# Mutating a nanobody against a MarR family regulator

The target is a DNA-binding MarR family transcriptional regulator from the Terrabacteria group.

Target sequence: MAHPRWLDEEQQRTWRAYLAATRLVFERVERQMQSDSGMPQAYYEILVRLSEAPEHTLRMSLLATSSLSSRSRVSHAVARMEESGWIRRRSCPTDRRGQLAELTDEGMRVLREAAPGHATTVQEVLFDGLSPGQQAALLDVGEALVAHLSTGRTWPADDDSGSCPDDDAPGAEGCPDDSATG

Starting nanobody, numbered sequentially along the chain: EVKLVESGGGLVQPGGSLRLSCAASGGAVFSYKYGWYRQTPGKQRDLVADIYREGALKYGDSVKGRFTISRDNTKNTVYLQMNSLKPEDTAVYYCARKPSHFGFGPPSSETYWGQGTQVTVSS

A model of the two together, with the target as the first chain:
């Protein structure tokens, strides 16, 4: 008879502290972004991802996958951001089912204006409250968890064998589908 | 500290295959932009392939369709699968961690380079 792997007392204490800390940190970060920049934190994160992408452009599916968010949630956000002129959507050159999200000059300007306040908030909420040793431990733990939880997500093995991301000639070759490149 | 260690180079006949590995430390491969570059004597380093933090890929024109960059978060390693090798692919291949600011600071940090691994394609 299999029995549950219940958390012991130290594990429960750790889990409760982790839950409380992450909720408090992200609530403060979200509040700051809304108050100072007039946008949800999720939109800011999309701007950052696009700004660091080749030609400031990503497939919608890859944007969703990399943000660990639903396709519908990302699609809704991108649509709202397109209405604000921050993002431009366009079809993948030969794959009409594939959509690309491209950061506009206005989106880049908005990102640049929001970034200092965001960085200041992260310093205040997280790093100012930790000793150097605690900061190093947080880094070690964070990287360990990412490695552990990413075991089944080897790039590009997640059905992205068809390529669209490095095509500088939009009319030459299309992306096979938007599940491979995002 | 950031450290990149390449392996998997060697001598191979035209048409053959090799897989290069770049064992990374000082940062998860999922969190940063990585690339493979190559250099022949007397020339500058040329882009072979980039893999961006979000998983987007970019290849140099001469290797498209023959080379594949990938990464494995469990082993914290970046790979370059090289198929259909040609004599002109002969070079020292370098792994690099490319600059990124993640929206938190100045636009760039320095590129970190591995020591390089020799690939020789000849009969």
């Amino acid at each position: 008879m299999a029995h549950p792997r219940w958390l012991d007392e130290e594990q429960q204490r750790t889990w409760r502290a982790y839950l409380a800390a992450t909720r408090l940190v992200f609530e403060r970060v979200e509040r700051q972004m809304q108050s100072d920049s007039g946008m949800p934190q999720a939109y800011y994160e999309i701007l950052v991802r696009l700004s660091e992408a080749p030609e400031h452009t990503l497939r919608m599916s890859l944007l969703a996958t990399s943000s660990l968010s639903s396709r519908s949630r990302v699609s809704h956000a991108v649509a709202r951001m397109e209405e604000s002129g921050w993002i431009r959507r366009r079809s993948c050159p030969t794959d009409r089912r594939g959509q690309l999200a491209e950061l506009t000059d206005e989106g880049m300007r908005v990102l640049r204006e929001a970034a200092p306040g965001h960085a200041t908030t992260v310093q205040e909420v997280l790093f100012d409250g930790l000793s150097p040793g605690q900061q190093a431990a947080l880094l070690d733990v964070g990287e360990a968890l990412v490695a552990h939880l990413s075991t089944g997500r080897t790039w590009p093995a997640d059905d992205d064998s068809g390529s669209c991301p490095d095509d500088d000639a939009p009319g030459a070759e299309g992306c096979p589908d938007d599940s491979a490149t995002g | 500290e950031v450290k990149l260690v390449e392996s998997g180079g060697g001598l191979v006949q035209p048409g053959g295959s090799l897989r290069l590995s770049c064992a990374a430390s000082g940062g998860a491969v999922f969190s940063y932009k990585y690339g493979w570059y190559r250099q022949t004597p007397g020339k500058q380093r040329d882009l072979v392939a980039d893999i961006y933090r979000e998983g987007a890929l970019k290849y140099g024109d001469s290797v498209k369709g023959r080379f594949t960059i990938s990464r494995d978060n469990t082993k914290n390693t970046v790979y370059l699968q090289m198929n259909s090798l040609k004599p002109e692919d002969t070079a020292v291949y370098y792994c690099a961690r490319k600059p990124s600011h993640f929206g938190f600071g100045p636009p760039s940090s320095e590129t970190y380079w591995g020591q390089g691994t020799q690939v020789t394609v000849s009969s």

All structures and binding effects here are computed, not measured, and reflect a prediction model's assessment of the interface.

1. Q: F30, in the binder's CDR1 loop, rests against target W155. What does F30L do? A: It is predicted to impair binding, so the starting design remains the baseline. L30 still meets target W155, while binder A28 gains a backbone hydrogen bond to target E143 and binder F102 loses one to target E52. Leucine's shape may suit this spot less well, though the contacts do not settle it.

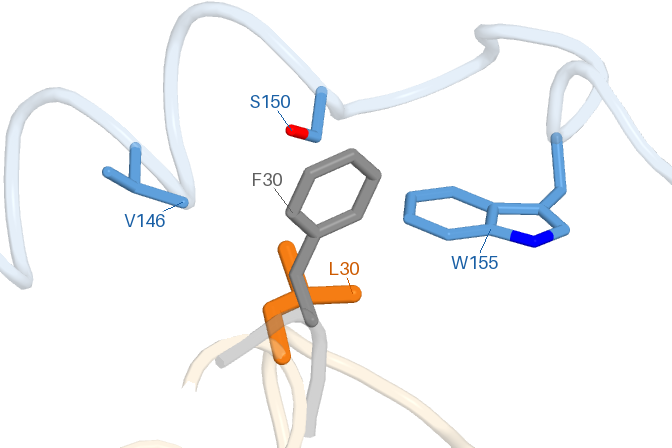
F30L beside target V146, S150 and W155, with the old side chain gray, the new one orange and target residues blue. Throughout, dashed lines are the polar contacts of just the one model drawn; the description keeps to bonds found in a majority of the models.

2. Q: Binder A56 lies against target P54, while binder S100 and H101 hydrogen bond to target E52, the latter through backbone. How does a mutant with A56K, S100Y and H101R fare? A: It is predicted to bind far worse and is dropped. The model cannot place it reliably on the target. Added bulk may crowd the interface, but no single mutation can be blamed.

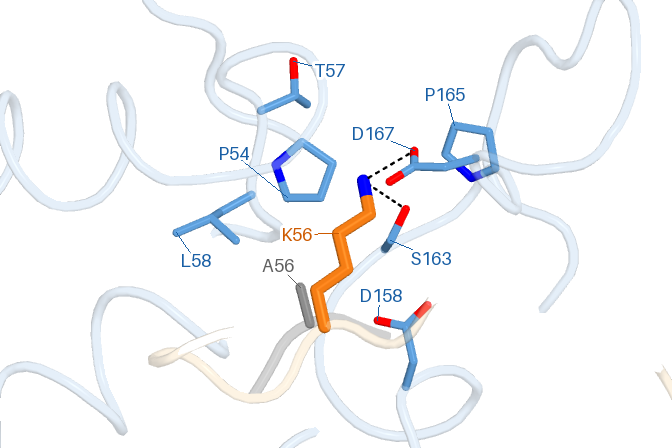
A56K with nearby target residues, including P54, T57 and L58.

3. Q: Binder G27 and A28 graze target E143, and binder S100 hydrogen bonds to target E52. What follows from G27K, A28Y and S100R? A: The combination is predicted to diminish binding sharply, and the baseline stays. No dependable binding arrangement emerges. Positive charges near glutamates look attractive on paper, but three large side chains may not fit where small ones sat.

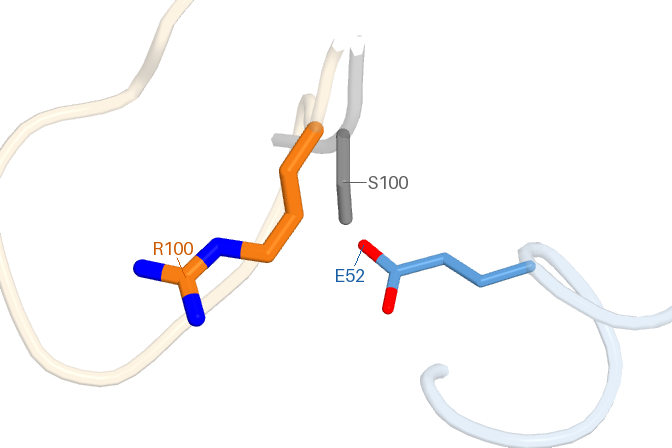
S100R near target E52, with the mutant laid onto the earlier design's pose.

4. Q: Binder Y52 in CDR2 sits on target A53 and P54. In CDR3, F102 and G103 make backbone hydrogen bonds to target E52 and Y44, respectively. What about Y52W, F102Y and G103D together? A: This mutant is predicted to bind worse and is set aside. W52 keeps the packing and adds a hydrogen bond to target E52's backbone, and binder F30 reaches target V146. However, Y102 and D103 lose both backbone bonds, which may outweigh those gains.

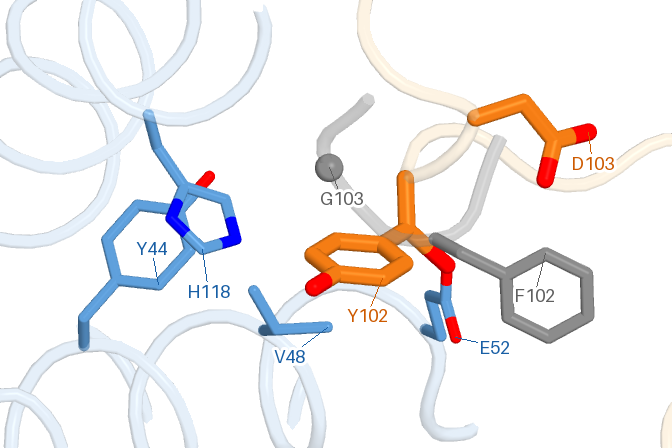
F102Y and G103D with target Y44, V48, E52 and H118.

5. Q: Binder A28 in CDR1 only brushes target E143. What happens with A28L alone? A: It is predicted to improve binding and becomes the baseline. L28 nestles against E143 and V146 on a target helix. The binder also shifts, bringing its F102 against target M108, L111 and R112. Leucine probably covers nonpolar surface that alanine is too short to reach, and the new CDR3 packing may add to the benefit.

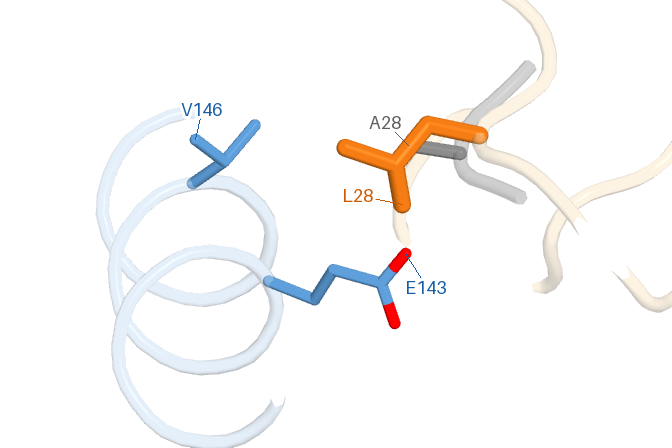
A28L beside target E143 and V146.

6. Q: Binder Y52 covers A53 and P54 in a target loop. What is the effect of Y52G? A: The mutation is predicted to destabilize the complex and is not kept. G52 makes no lasting contact, and binder E54 loses its packing against target S66. Aromatic rings often stack well on proline, so losing the ring is the likely cost.

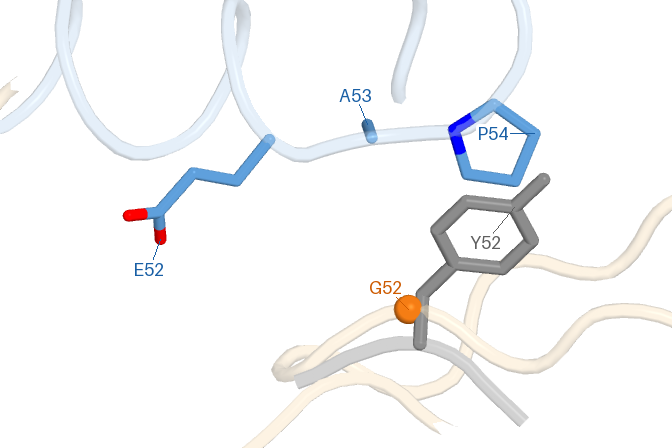
Y52G beside target E52, A53 and P54.

7. Q: Binder L28 contacts target E143 and V146, binder K58 skims target E55, and binder F104 leans on target H118. How do L28R, K58R and F104L play out? A: Much worse binding is predicted, leaving the baseline unchanged. The model finds no convincing docked position. Altering two hydrophobic contacts at once may be responsible, although the three effects cannot be separated.

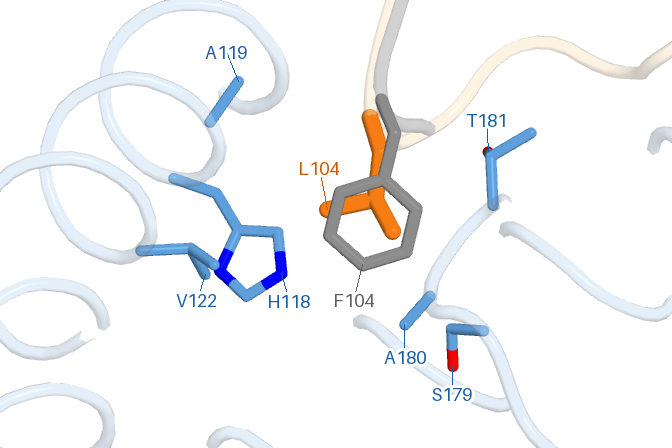
F104L with target residues including H118, A119 and V122.

8. Q: Binder K33 in CDR1 has no stable contact with the target. Does reversing its charge with K33E matter? A: It is predicted to impair binding, so K33 stays. E33 just reaches target E52, the binder moves, and its S100 loses a hydrogen bond to that same glutamate. Extra negative charge may be unwelcome near this acidic stretch of the target.

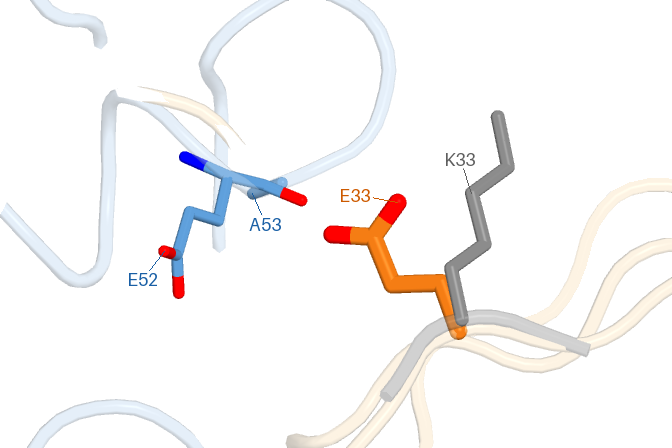
K33E near target E52 and A53.

9. Q: Binder S31 and P106 make no consistent target contact, and binder H101 lightly touches target E52. What comes of S31F, H101G and P106F? A: Together they are predicted to boost binding, and all three enter the baseline. F31 settles on target V146, G101 grazes target S51 and E52, and F106 has no regular partner. Binder F102 gains a backbone hydrogen bond to target S51 but leaves target M108, and binder S100 loses its bond to target E52. More hydrophobic coverage and a more flexible CDR3 could both help, but neither is tested alone.

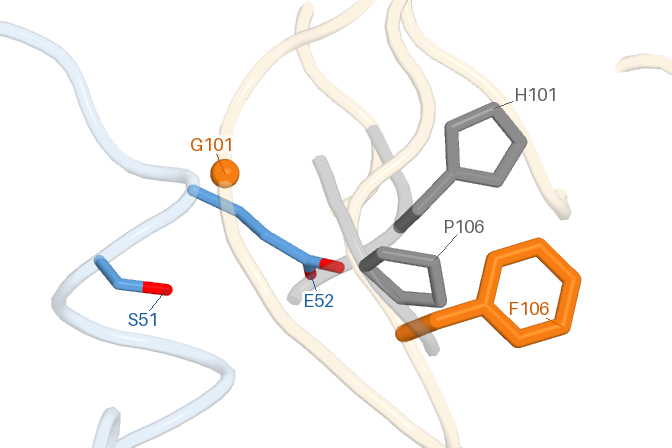
P106F and H101G with target S51 and E52, the old binder laid onto the new pose.

10. Q: Binder Y52 lies across target E52, A53 and P54. Binder R53 forms a salt bridge with target E52, close to the positive target R49, and binder G105 brushes target Y44, A115 and H118. What do Y52T, R53E and G105S do? A: They are predicted to destabilize the complex greatly and are discarded. T52 holds only target P54, E53 puts a like charge beside target E52, and S105 has no lasting contact. The binder shifts, and its F102 loses the bond to target S51. Reduced packing and charge repulsion plausibly both contribute.

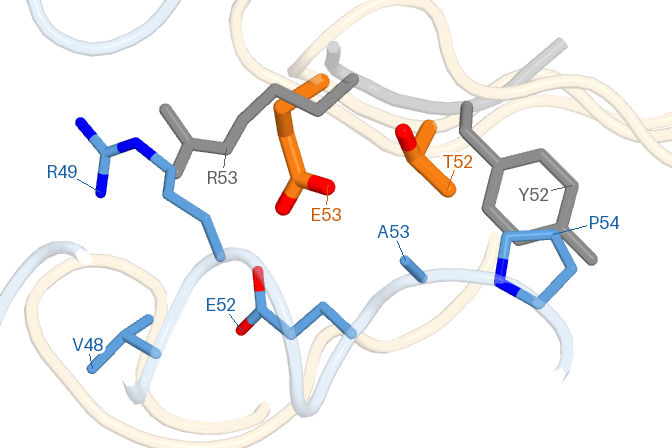
Y52T and R53E with target V48, R49, E52, A53 and P54.

11. Q: Binder F30 now rests on target W155 and P156. How does F30I fare? A: This mutant is predicted to bind better and takes over as the baseline. I30 touches the same two residues, so the contacts alone do not explain the gain. Since leucine was unfavorable here, isoleucine's branching nearer the backbone may fit better, though the two were tried on different baselines.

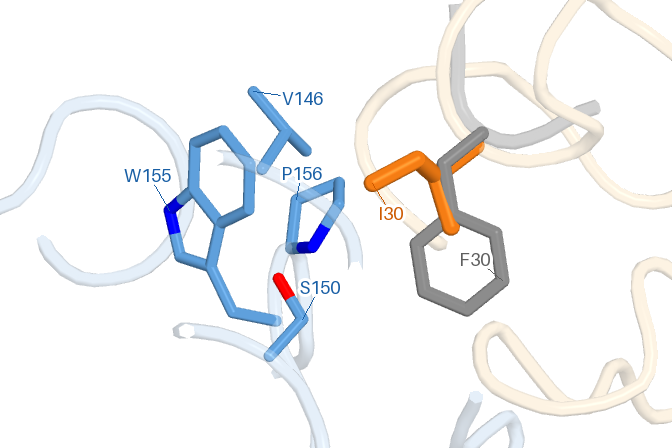
F30I among target V146, S150, W155 and P156.

12. Q: Binder K33 still has no regular target partner. What does K33E do on this baseline? A: Once again it is predicted to diminish binding, and it is left out. E33 makes no stable contact either, but the binder repositions and its I30 loses target P156. Two similar outcomes suggest an indirect effect, perhaps through longer-range electrostatics or the shape of the binder's loops.

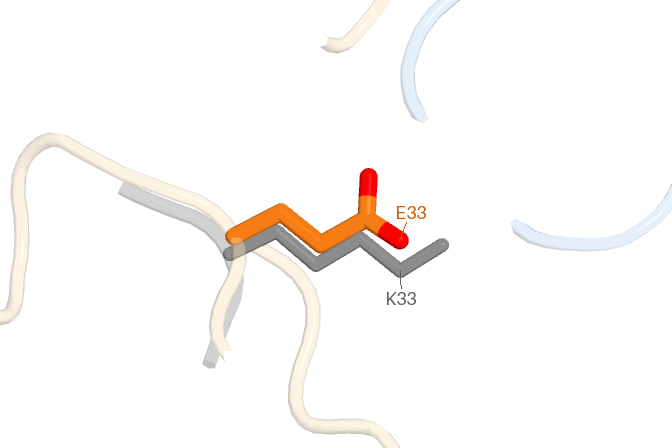
K33E, with no target residue close enough to be drawn.

13. Q: Binder F102 makes a backbone hydrogen bond to target S51 and presses against target L111 and R112. What about F102L? A: Predicted binding is about the same, and the baseline keeps F102. L102 lacks the hydrogen bond but retains both packing partners, suggesting that this helical patch accepts a hydrophobic side chain without a ring.

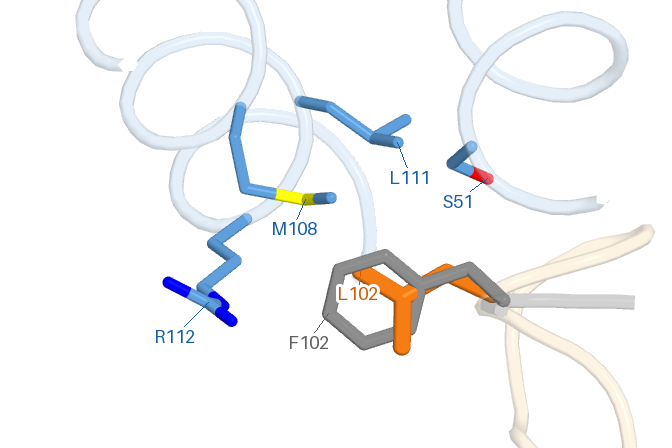
F102L with target S51, M108, L111 and R112.

14. Q: Binder G27 grazes target E143, and binder Y52 covers target E52, A53 and P54. Binder K58 lies on target P54 and forms a salt bridge with target E55. What results from G27K, Y52K and K58R? A: The trio is predicted to impair binding severely and is not adopted. No trustworthy model of the complex emerges. Losing the tyrosine ring is a reasonable suspect, given Y52G, but the other two mutations have also appeared in mutants that fared very poorly.

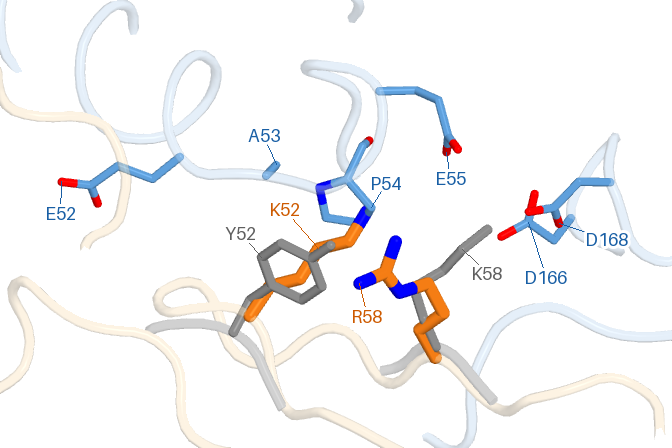
Y52K and K58R near target E52, A53, P54 and E55, with the mutant laid onto the earlier design's pose.

15. Q: Binder P99 in CDR3 makes no sustained contact with the target. What is the effect of P99D? A: It is predicted to leave binding essentially unchanged, and P99 is retained. D99 finds no partner either, so this position probably contributes little directly to the interface.

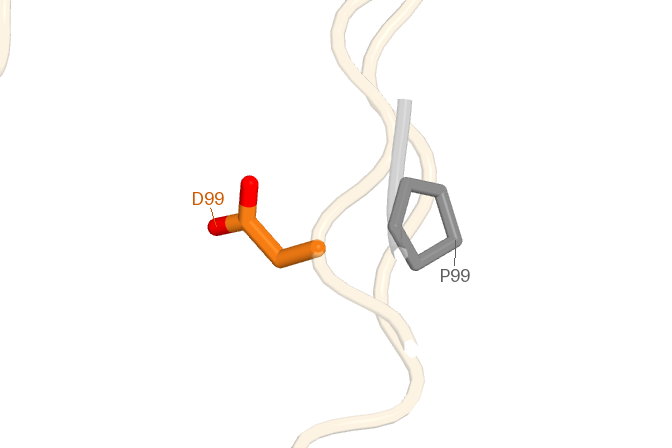
P99D, with no target residue near enough to show.

16. Q: Binder G55 in CDR2 makes glancing contact with target L62. What happens when G55A adds a methyl group? A: The mutant is predicted to bind far worse, so glycine stays. The binder shifts, and its A55 only skims target S161. Binder Y52 gains a hydrogen bond to target E52 but slides off target A53 and P54. Binder L57 picks up target P54, while binder I30 loses target P156. Glycine may allow a backbone turn or a close approach that alanine cannot.

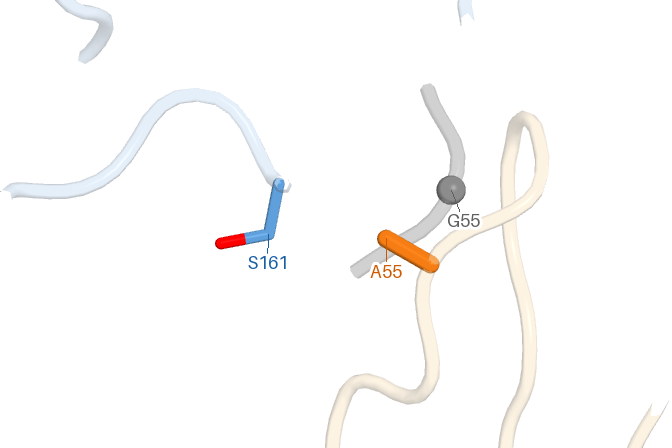
G55A near target S161, with the old binder laid onto the new pose.

17. Q: Binder F102 sits against target L111 and R112, with a backbone hydrogen bond to target S51. How does F102Y do by itself? A: Little change in binding is predicted, and the baseline holds. Y102 keeps those contacts and adds target M108 and A115. Binder R53 now packs against target E52, and binder S100 hydrogen bonds to that residue's backbone. The extra contacts bring no clear gain, perhaps because partly burying a hydroxyl has its own cost.

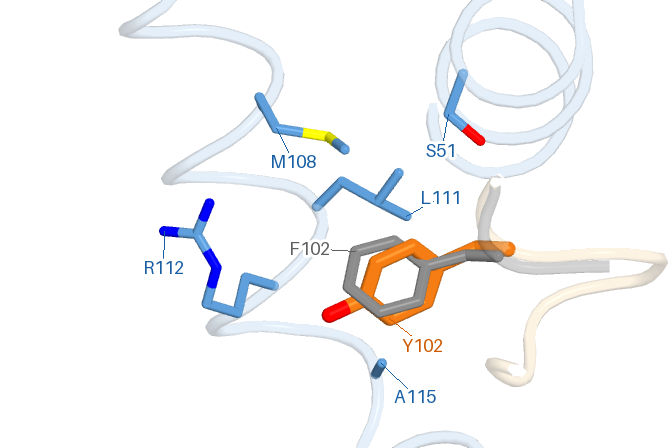
F102Y with target S51, M108, L111, R112 and A115.

18. Q: Binder Y52 spans target E52, A53 and P54. What does Y52A do? A: It is predicted to diminish binding greatly and is not carried forward. A52 scarcely reaches target E52 and P54, and binder I30 loses target P156. As with glycine, a small residue seems unable to replace the ring's broad contact with this loop.

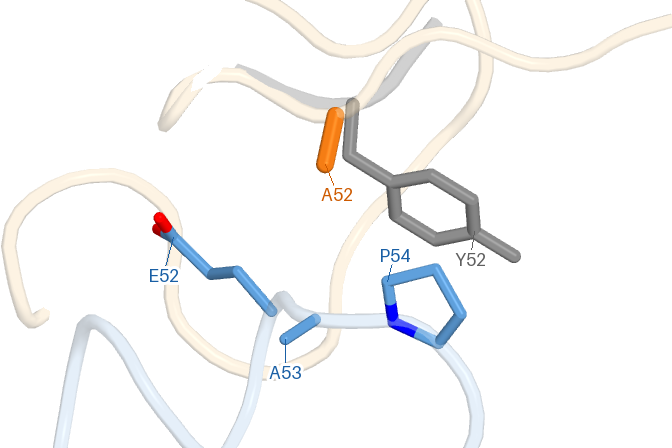
Y52A beside target E52, A53 and P54.

The best design overall carries A28L, F30I, S31F, H101G and P106F. It is predicted to bind far better than the starting nanobody, and its interface is modelled with confidence.

Final sequence: EVKLVESGGGLVQPGGSLRLSCAASGGLVIFYKYGWYRQTPGKQRDLVADIYREGALKYGDSVKGRFTISRDNTKNTVYLQMNSLKPEDTAVYYCARKPSGFGFGFPSSETYWGQGTQVTVSS

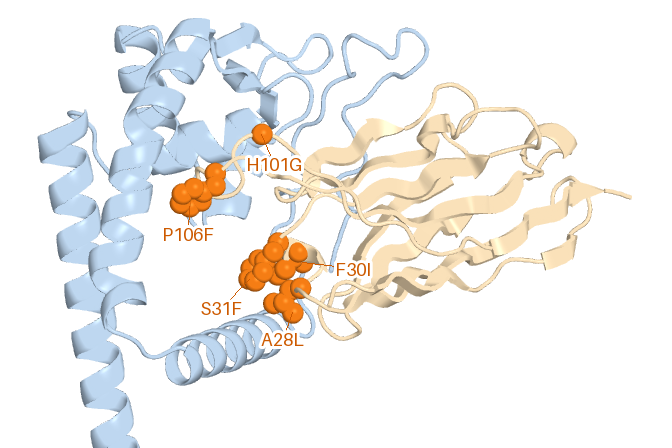
The whole final complex, with the target pale blue, the binder pale orange and side chains that differ from the start as orange spheres.

What does this target want from a binder? In CDR1, the predictions favor hydrophobic side chains: L28 against target E143 and V146, I30 against target W155 and P156, and F31 against target V146. Single mutations support L28 and I30, whereas F31 arrived in a group. Shape appears to matter at position 30, where leucine fares poorly.

In CDR2, they favor keeping what is there. Binder Y52 covers target E52, A53 and P54, binder R53 and K58 form salt bridges with target E52 and E55, respectively, and binder position 55 prefers glycine to alanine.

In CDR3, position 102 faces target L111 and R112 and accepts phenylalanine, leucine or tyrosine about equally. In the final model, binder F102, G103 and F104 make backbone hydrogen bonds to target S51 or E52, and binder F106 reaches target A119, though its separate value is untested.

The predictions argue against shrinking binder Y52, enlarging binder G55 or making binder K33 acidic. Every mutant that introduces several lysines or arginines is also predicted to bind far worse, despite the target's glutamates. Overall, they favor keeping the existing charge pairs and adding well-fitted hydrophobic contact through CDR1.